Antibody Fv variants against a glutaredoxin domain-containing protein

The target is a glutaredoxin domain-containing protein from Acidobacteriota: MTDGGVYEVALVIYTKPGCPYCQQARDYYNSKGISFIDRDAQTSKEFRAEMFKYSDGDPTVPCIVQNGKFVQSGWGDPLRG

The starting antibody Fv is: VH: QVQLQESGPGLVKPSETLSLTCTVSGFSKETSLLHWVRQAPGKGLEWLGVIRSSGRTAYNTPFTSRLTISVDTSKNQFSLKLSSVTAADTAVYYCARNENYAILHWGQGTLVTVSS VL: EIVLTQSPDFQSVTPKEKVTITCRASQSLDGLLHWYQQKPDQSPKLLIKHDDELASGIPSRFSGSGSGTDFTLTINSLEAEDAATYYCQQYDSYPFTFGQGTKLEIK

A model of the two together, with the target as the first chain:
């Protein structure tokens, strides 16, 4: 028996308040049933520093990290934020 | 060792388009930011914009209508086009690349003069 | 847009003296304020990254300090080759911006 979902979340989305592209990213993952951690990189200095280490200084949100690896800064095709 | 080299015409006529290319040896993974920065004679550094190898760009506000930065990862190149130039666009133009979220690697710079 | 204001704009200095250059940001920056040195007819060179971290190959007489909105570049015991223009730069948000520069000359 597994504890279903405990520490299975390896997807982190760095965001800021009022970001419409951040909301689109959340909606996509929610529609797929994929769990994620939402980190406010505007107000948290610690999360902002984490985001910059992954994005190499790109402040664009949403910044998506999966399994400790940078995926993208921005959302859509082309990526926007 | 990372090296960047600007190339393009050193003289551009007013109202025409300034076009430069930067060749990046060891073109990096998708996470690297690639910058254009300029410096008018006797003036300070002015950030123009940035591109990621995915093609995502950000431009400094005064340039959003005139500036295009593009990338060709197969050639390890990224480029700058600045339209409708005037004498105020005379400057040394640098290409540059991030490392550890700081601009570490700079090209040697190329002077572009806008003159009739 | 984050505005960076350096002080002074220009300073004539004697070798061996301690030199301080300040940079004030229009909003808080932590870990995202960098310093560059530019010698005449050369490209900028990264000196200090992340407020206070010495870049590789930079002499230990250079140091960075400060936090929030107030940052300082210090040169302990100035050398003649330190005659250059110094820029602070914020990496917090687009557009990335530089301070106006501080030119140091040797007396």

Antibody residues carry H: or L: for the heavy or light chain, and target residues have no prefix. Numbering runs sequentially along each chain and follows no antibody scheme.

The site centres on a helical stretch bearing F52 and S55 and the loop that follows it. H:Y101 and L:L32 lie against the F52 ring, L:Y91 against G57, and L:F96 against P59. L:Y94 covers D58 and P59 and hydrogen-bonds to D58, while H:R52 forms a salt bridge with D58 and a hydrogen bond to the S55 backbone. All structures and effects on binding described here are computed, and none is measured. Each mutant is compared with its parent, the best design up to that point.

1. L:F96A cuts the CDR-L3 phenylalanine that rests on P59 back to a methyl group. Predicted affinity falls, and the parent stays. The mutant cannot be placed reliably on the target, but aromatic rings pack well against proline, and alanine probably leaves that surface uncovered.

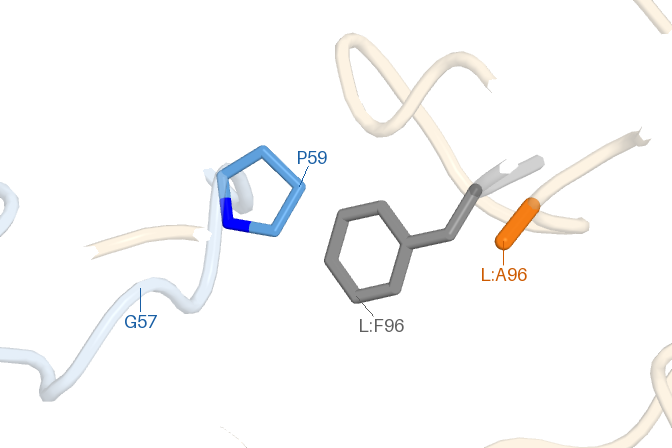
L:F96A near G57 and P59, with the old side chain in gray, the new one in orange and target residues in blue. Only one of the repeated predictions is pictured each time, with dashes for its possible hydrogen bonds; the text counts only contacts that most of the models share.

2. L:F96S exchanges the same ring on P59 for a small polar side chain. This too is expected to hurt, and it is set aside. The binding geometry is again uncertain, though the two small replacements together suggest that this position needs nonpolar bulk.

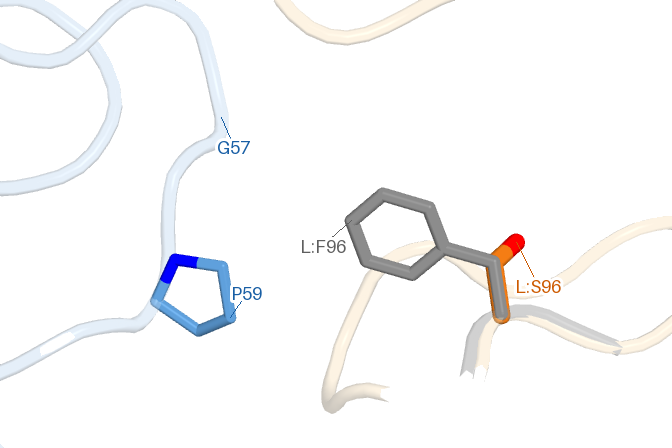
L:F96S, superimposed on the parent's pose, with G57 and P59.

3. H:Y101L/L:D92W replaces the CDR-H3 tyrosine on F52 and a CDR-L3 aspartate that only grazes P59. The modelled interaction gets weaker, so neither substitution is kept. With two changes and no dependable structure, the loss cannot be assigned to either one.

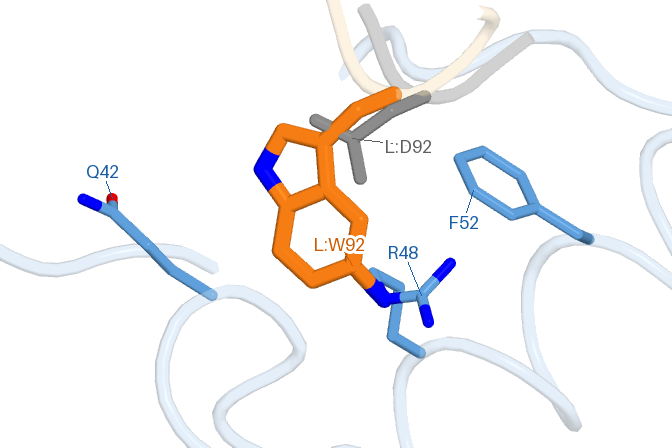
L:D92W with Q42, R48 and F52.

4. H:A102V adds two methyl groups to a CDR-H3 residue that has no consistent contact with the target. Predicted affinity rises sharply, and this mutant becomes the parent. The valine makes no consistent contact either, so direct packing does not explain the gain. A β-branched side chain might restrict the loop or improve its fit within the Fv, positioning other residues better.

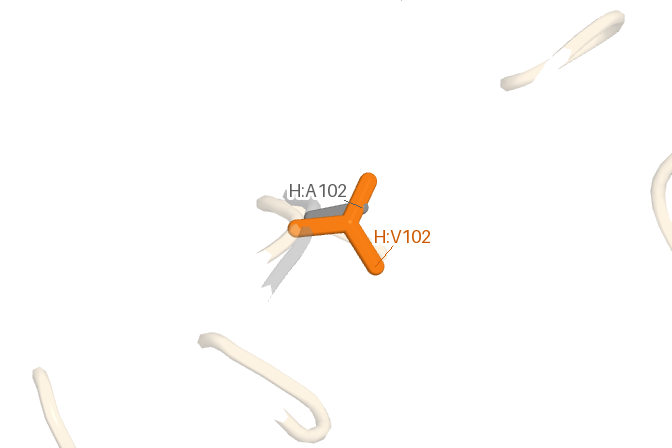
H:A102V, with the earlier binder overlaid on the mutant's pose and no target residue near enough to draw.

5. L:L32V shortens the CDR-L1 leucine, which in the current parent lies against both R48 and F52. The substitution is predicted to be damaging, and leucine stays. Valine only brushes those two residues, presumably because it lacks the reach to fill the space beside the helix.

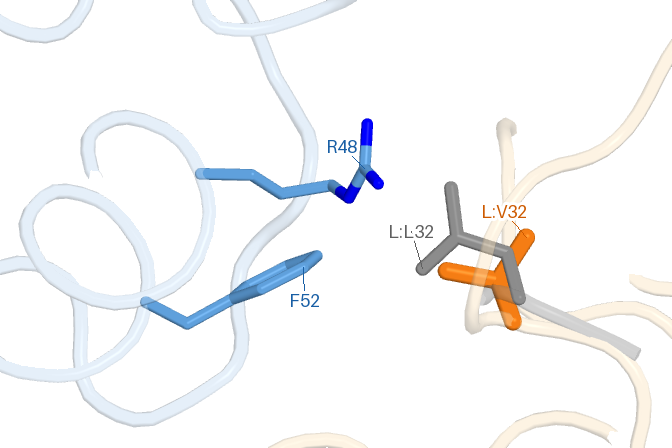
L:L32V with R48 and F52.

6. H:Y101H/L:D30L changes the tyrosine on F52 along with a CDR-L1 aspartate. That aspartate packs against K45, forms a salt bridge with it, and hydrogen-bonds to R48 through its own backbone. The modelled interaction gets much weaker, and the parent is retained. No trustworthy pose emerges. Removing a negative charge beside two basic residues is a plausible cost, but the histidine may contribute too.

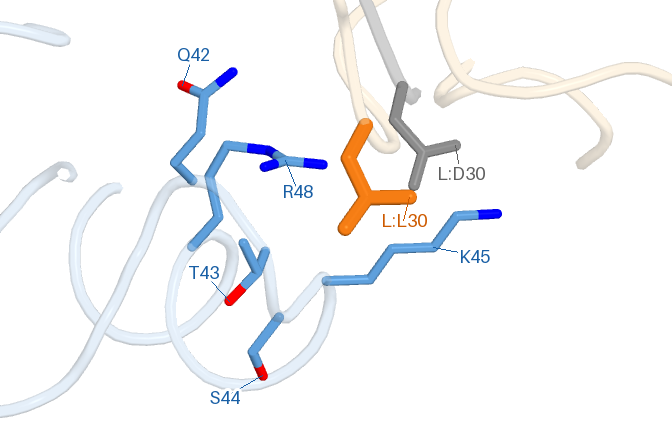
L:D30L with Q42, T43, S44, K45 and R48.

7. L:D92F puts an aromatic ring in place of an aspartate that now holds K16 through a salt bridge and a backbone hydrogen bond. Predicted affinity falls, so the aspartate remains. Phenylalanine does lie against K16 and Q42, but this packing apparently fails to repay the loss of a charge partner for the lysine.

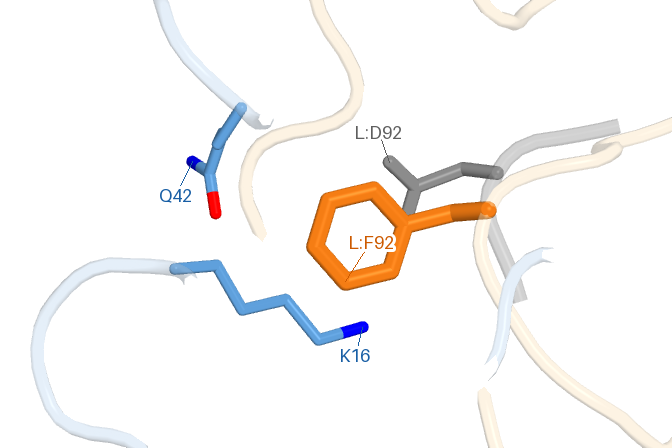
L:D92F with K16 and Q42.

8. L:L32W brings a large indole to the leucine's position against R48 and F52. It is expected to hurt badly and is not carried forward. The complex has no well-defined arrangement, so the reason is a guess: the space beside the helix may be too tight for a rigid double ring.

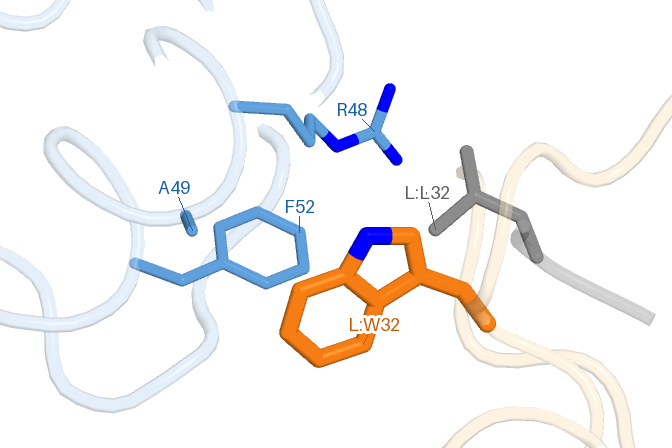
L:L32W with R48, A49 and F52.

9. H:N98T/L:L32F alters a CDR-H3 asparagine in slight contact with D56 and G57, together with the same leucine on R48 and F52. Predicted affinity falls steeply, leaving the parent in place. There is no reliable structure to inspect. The result would fit a poor tolerance for aromatic bulk at L:32, although the threonine's effect cannot be separated out.

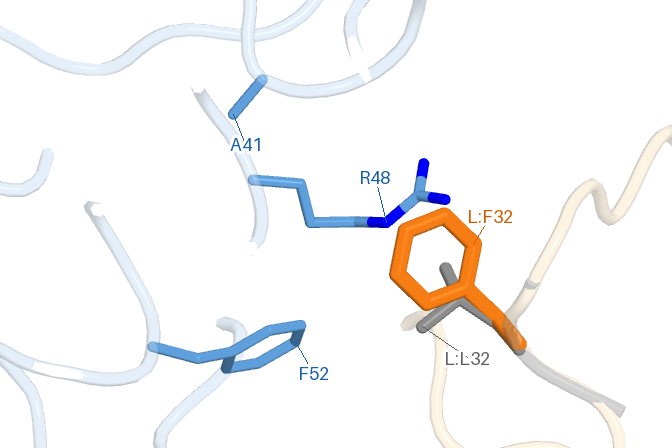
L:L32F, superimposed on the parent's pose, with A41, R48 and F52.

10. L:L32Q swaps the leucine on R48 and F52 for a flexible side chain with a polar tip. The modelled interaction gets weaker, and leucine is kept. Glutamine still meets F52 but no longer R48. L:Y91 loses its F52 packing and its hydrogen bond to G57, and the backbone bond from L:D92 to K16 goes as well. New hydrogen bonds from H:L33 and H:N98 to D56, and from H:R56 to T60, apparently do not compensate. Leucine seems to offer a combination of size and hydrophobicity that these replacements lack.

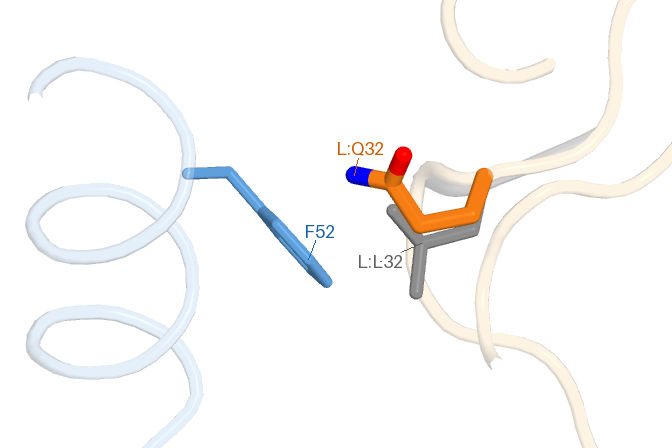
L:L32Q with F52, the parent overlaid on the mutant's pose.

11. L:Y91F removes the hydroxyl from a CDR-L3 tyrosine that lies against F52 and G57 and hydrogen-bonds to the G57 backbone. The change is predicted to be severely damaging, and the parent stands. Phenylalanine only skims F52, G57 and P59, while the heavy chain gains the same hydrogen bonds as in mutant 10. The ring may settle differently without its polar tip, so the cost need not come from the missing hydrogen bond itself.

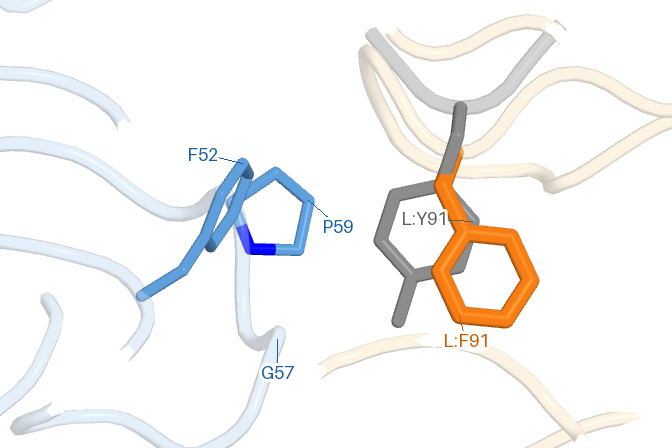
L:Y91F with F52, G57 and P59.

12. H:R56K/L:Y94Q replaces a CDR-H2 arginine resting on target residue L79, and the tyrosine that covers D58 and P59 and hydrogen-bonds to D58. Together they are expected to hurt a great deal, and the pair is dropped. The mutant's placement is uncertain. Glutamine could plausibly keep a hydrogen bond but offers P59 no ring, though this mutant alone cannot show which substitution is responsible.

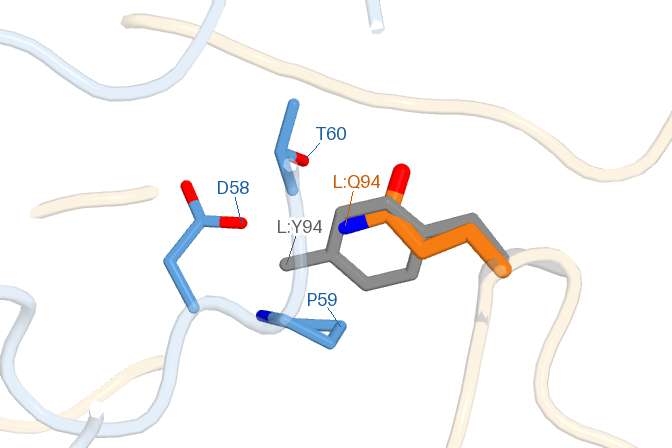
L:Y94Q, superimposed on the parent's pose, with D58, P59 and T60.

13. H:R56K/L:G31D combines the same change to the arginine on L79 with an aspartate in place of a CDR-L1 glycine that hardly reaches K45 and R48. The pair is predicted to be advantageous, and both substitutions join H:A102V in the new parent. The lysine keeps the L79 contact and adds a salt bridge to D58 and a hydrogen bond to T60, while L:D31 pairs with R48. Elsewhere, H:L33 and H:N98 bond to D56 and H:Y101 reaches K53, whereas L:Y91 lets go of G57 and L:D92 loses its backbone bond to K16. Better charge complementarity is the likely reason, though neither substitution can be credited alone. In hindsight, L:Y94Q is the likelier cause of the loss in mutant 12.

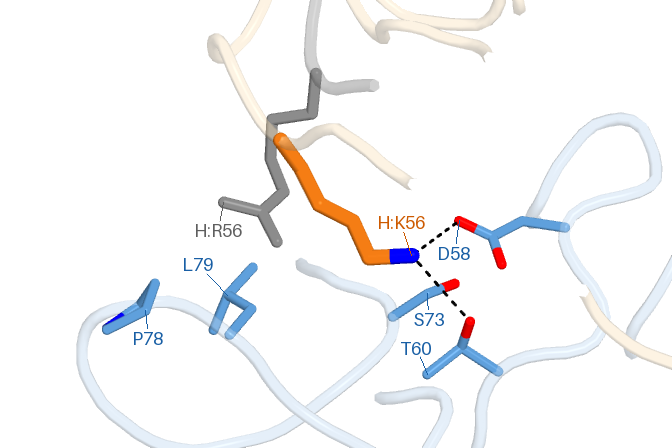
H:R56K with target residues D58, T60, S73, P78 and L79.

14. H:Y101L, now on its own, replaces a tyrosine that contacts F52, K53 and D56 and bonds to D56 through its backbone. Predicted affinity falls, and the parent is unchanged. Leucine still packs against F52 and D56, but the salt bridges from L:D30 and L:D31 to R48 disappear, as does the bond from H:L33 to D56. Other contacts form with S73, K45 and R48. Leucine may shift how the whole Fv sits, with part of the cost paid in the light chain.

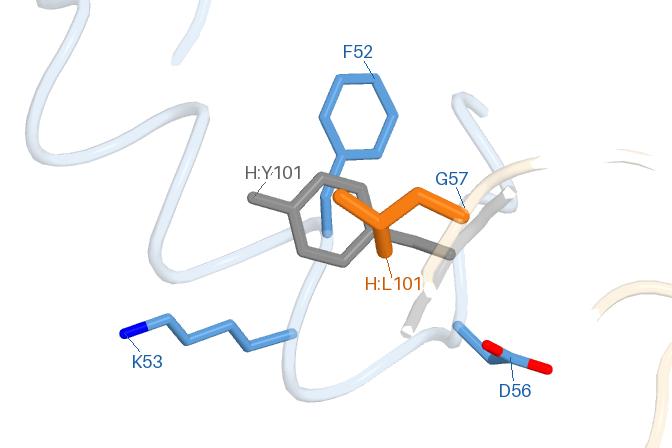
H:Y101L with F52, K53, D56 and G57.

15. H:E99R reverses the charge of a CDR-H3 glutamate in marginal contact with D56. The modelled interaction gets weaker, so glutamate stays. Arginine engages D56 no more closely, despite its complementary charge. Meanwhile H:K56 loses its polar links to D58 and T60, and H:L33 its bond to D56, which suggests an indirect disturbance of the heavy-chain loops.

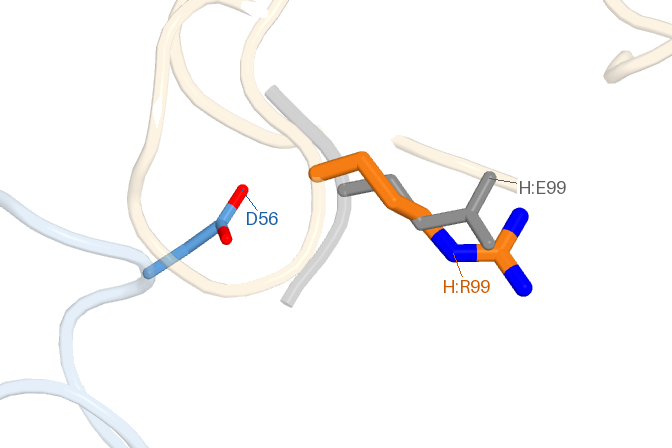
H:E99R with D56.

16. L:Y91F is made again, this time in a parent whose tyrosine packs against F52 and has no hydrogen bond to G57. Once more it is predicted to be very damaging and is discarded. The phenylalanine lies against P59 instead of F52. A lost G57 bond cannot explain this result, and weakened F52 packing looks like the common thread in both backgrounds.

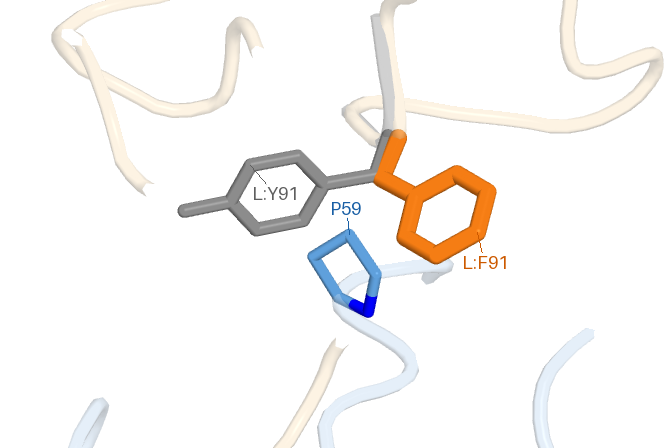
L:Y91F with P59, the parent overlaid on the mutant's pose.

17. L:Y91M exchanges that tyrosine on F52 for a flexible thioether. The substitution is predicted to be tolerated, with essentially no change, and the parent keeps its tyrosine. Methionine touches F52 and G57 only lightly. CDR-L1 loses its salt bridges and packing with R48, while the L:D92 backbone bonds to R48, L:D30 meets K45 and H:K56 meets S73. Close F52 packing from L:91 is thus not essential either. Methionine may adapt where a rigid phenyl ring cannot, but the contacts do not settle the matter.

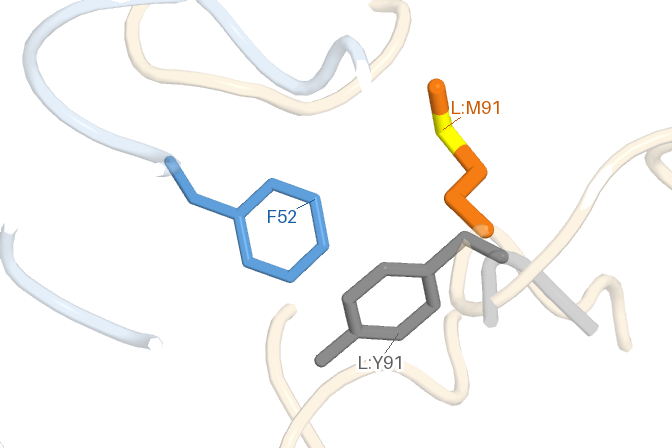
L:Y91M with F52.

18. H:Y101P puts proline in place of the tyrosine that contacts F52, K53 and D56 and makes a backbone hydrogen bond to D56. Predicted affinity rises, and the mutant becomes the parent. Proline retains the packing against F52 and D56, H:V102 now reaches F52, and H:S32 packs against D56 and hydrogen-bonds to it. The bonds from H:L33 and H:N98 to D56, and from H:K56 to T60, are lost. Since leucine touches the same two residues and fares worse, the benefit probably comes from the way proline shapes CDR-H3.

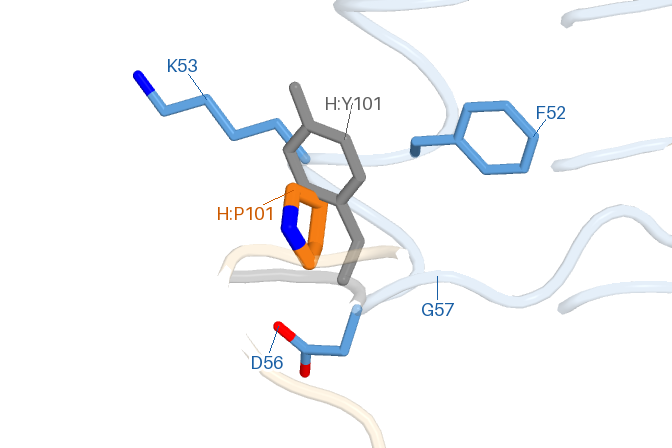
H:Y101P with F52, K53, D56 and G57.

The best design overall is mutant 18, which carries H:R56K/H:Y101P/H:A102V/L:G31D. Its interface is modelled with confidence, and its predicted binding is far stronger than that of the starting Fv.

Its sequence is: VH: QVQLQESGPGLVKPSETLSLTCTVSGFSKETSLLHWVRQAPGKGLEWLGVIRSSGKTAYNTPFTSRLTISVDTSKNQFSLKLSSVTAADTAVYYCARNENPVILHWGQGTLVTVSS VL: EIVLTQSPDFQSVTPKEKVTITCRASQSLDDLLHWYQQKPDQSPKLLIKHDDELASGIPSRFSGSGSGTDFTLTINSLEAEDAATYYCQQYDSYPFTFGQGTKLEIK

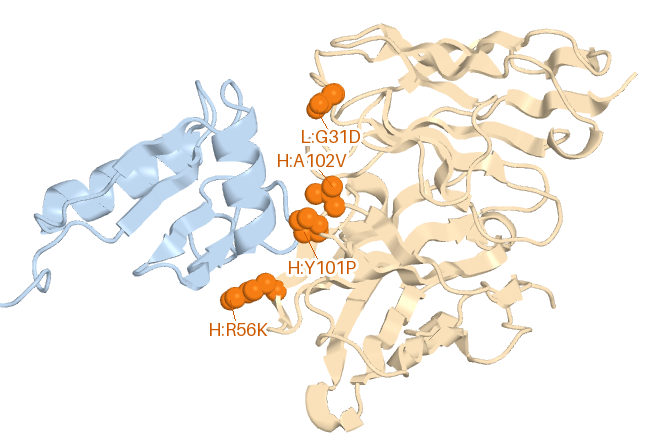
The final complex, with the target in pale blue, the binder in pale orange and side chains that differ from the start as orange spheres.

Against this target, the predictions favor nonpolar cover for F52 and P59, surrounded by matching charges. F52 is met by H:P101, H:V102 and L:Y91, and the two compact CDR-H3 residues probably contribute through loop shape as well. P59 takes the aromatic rings of L:Y94 and L:F96. Along the acidic loop, H:S32 offers D56 a hydrogen bond, H:L33 covers G57 and D58, and H:R52 supplies the positive charge for D58, while H:K56 ends up simply resting on L79. The target's basic residues suit carboxylates, with L:D30 and L:D31 facing K45 and R48, and L:D92 facing K16.

The predictions also favor leucine at L:32 over shorter, polar or bulky aromatic replacements, and tyrosine or methionine at L:91 over phenylalanine. They argue against small residues at L:96, phenylalanine at L:92, leucine at H:101 and arginine at H:99.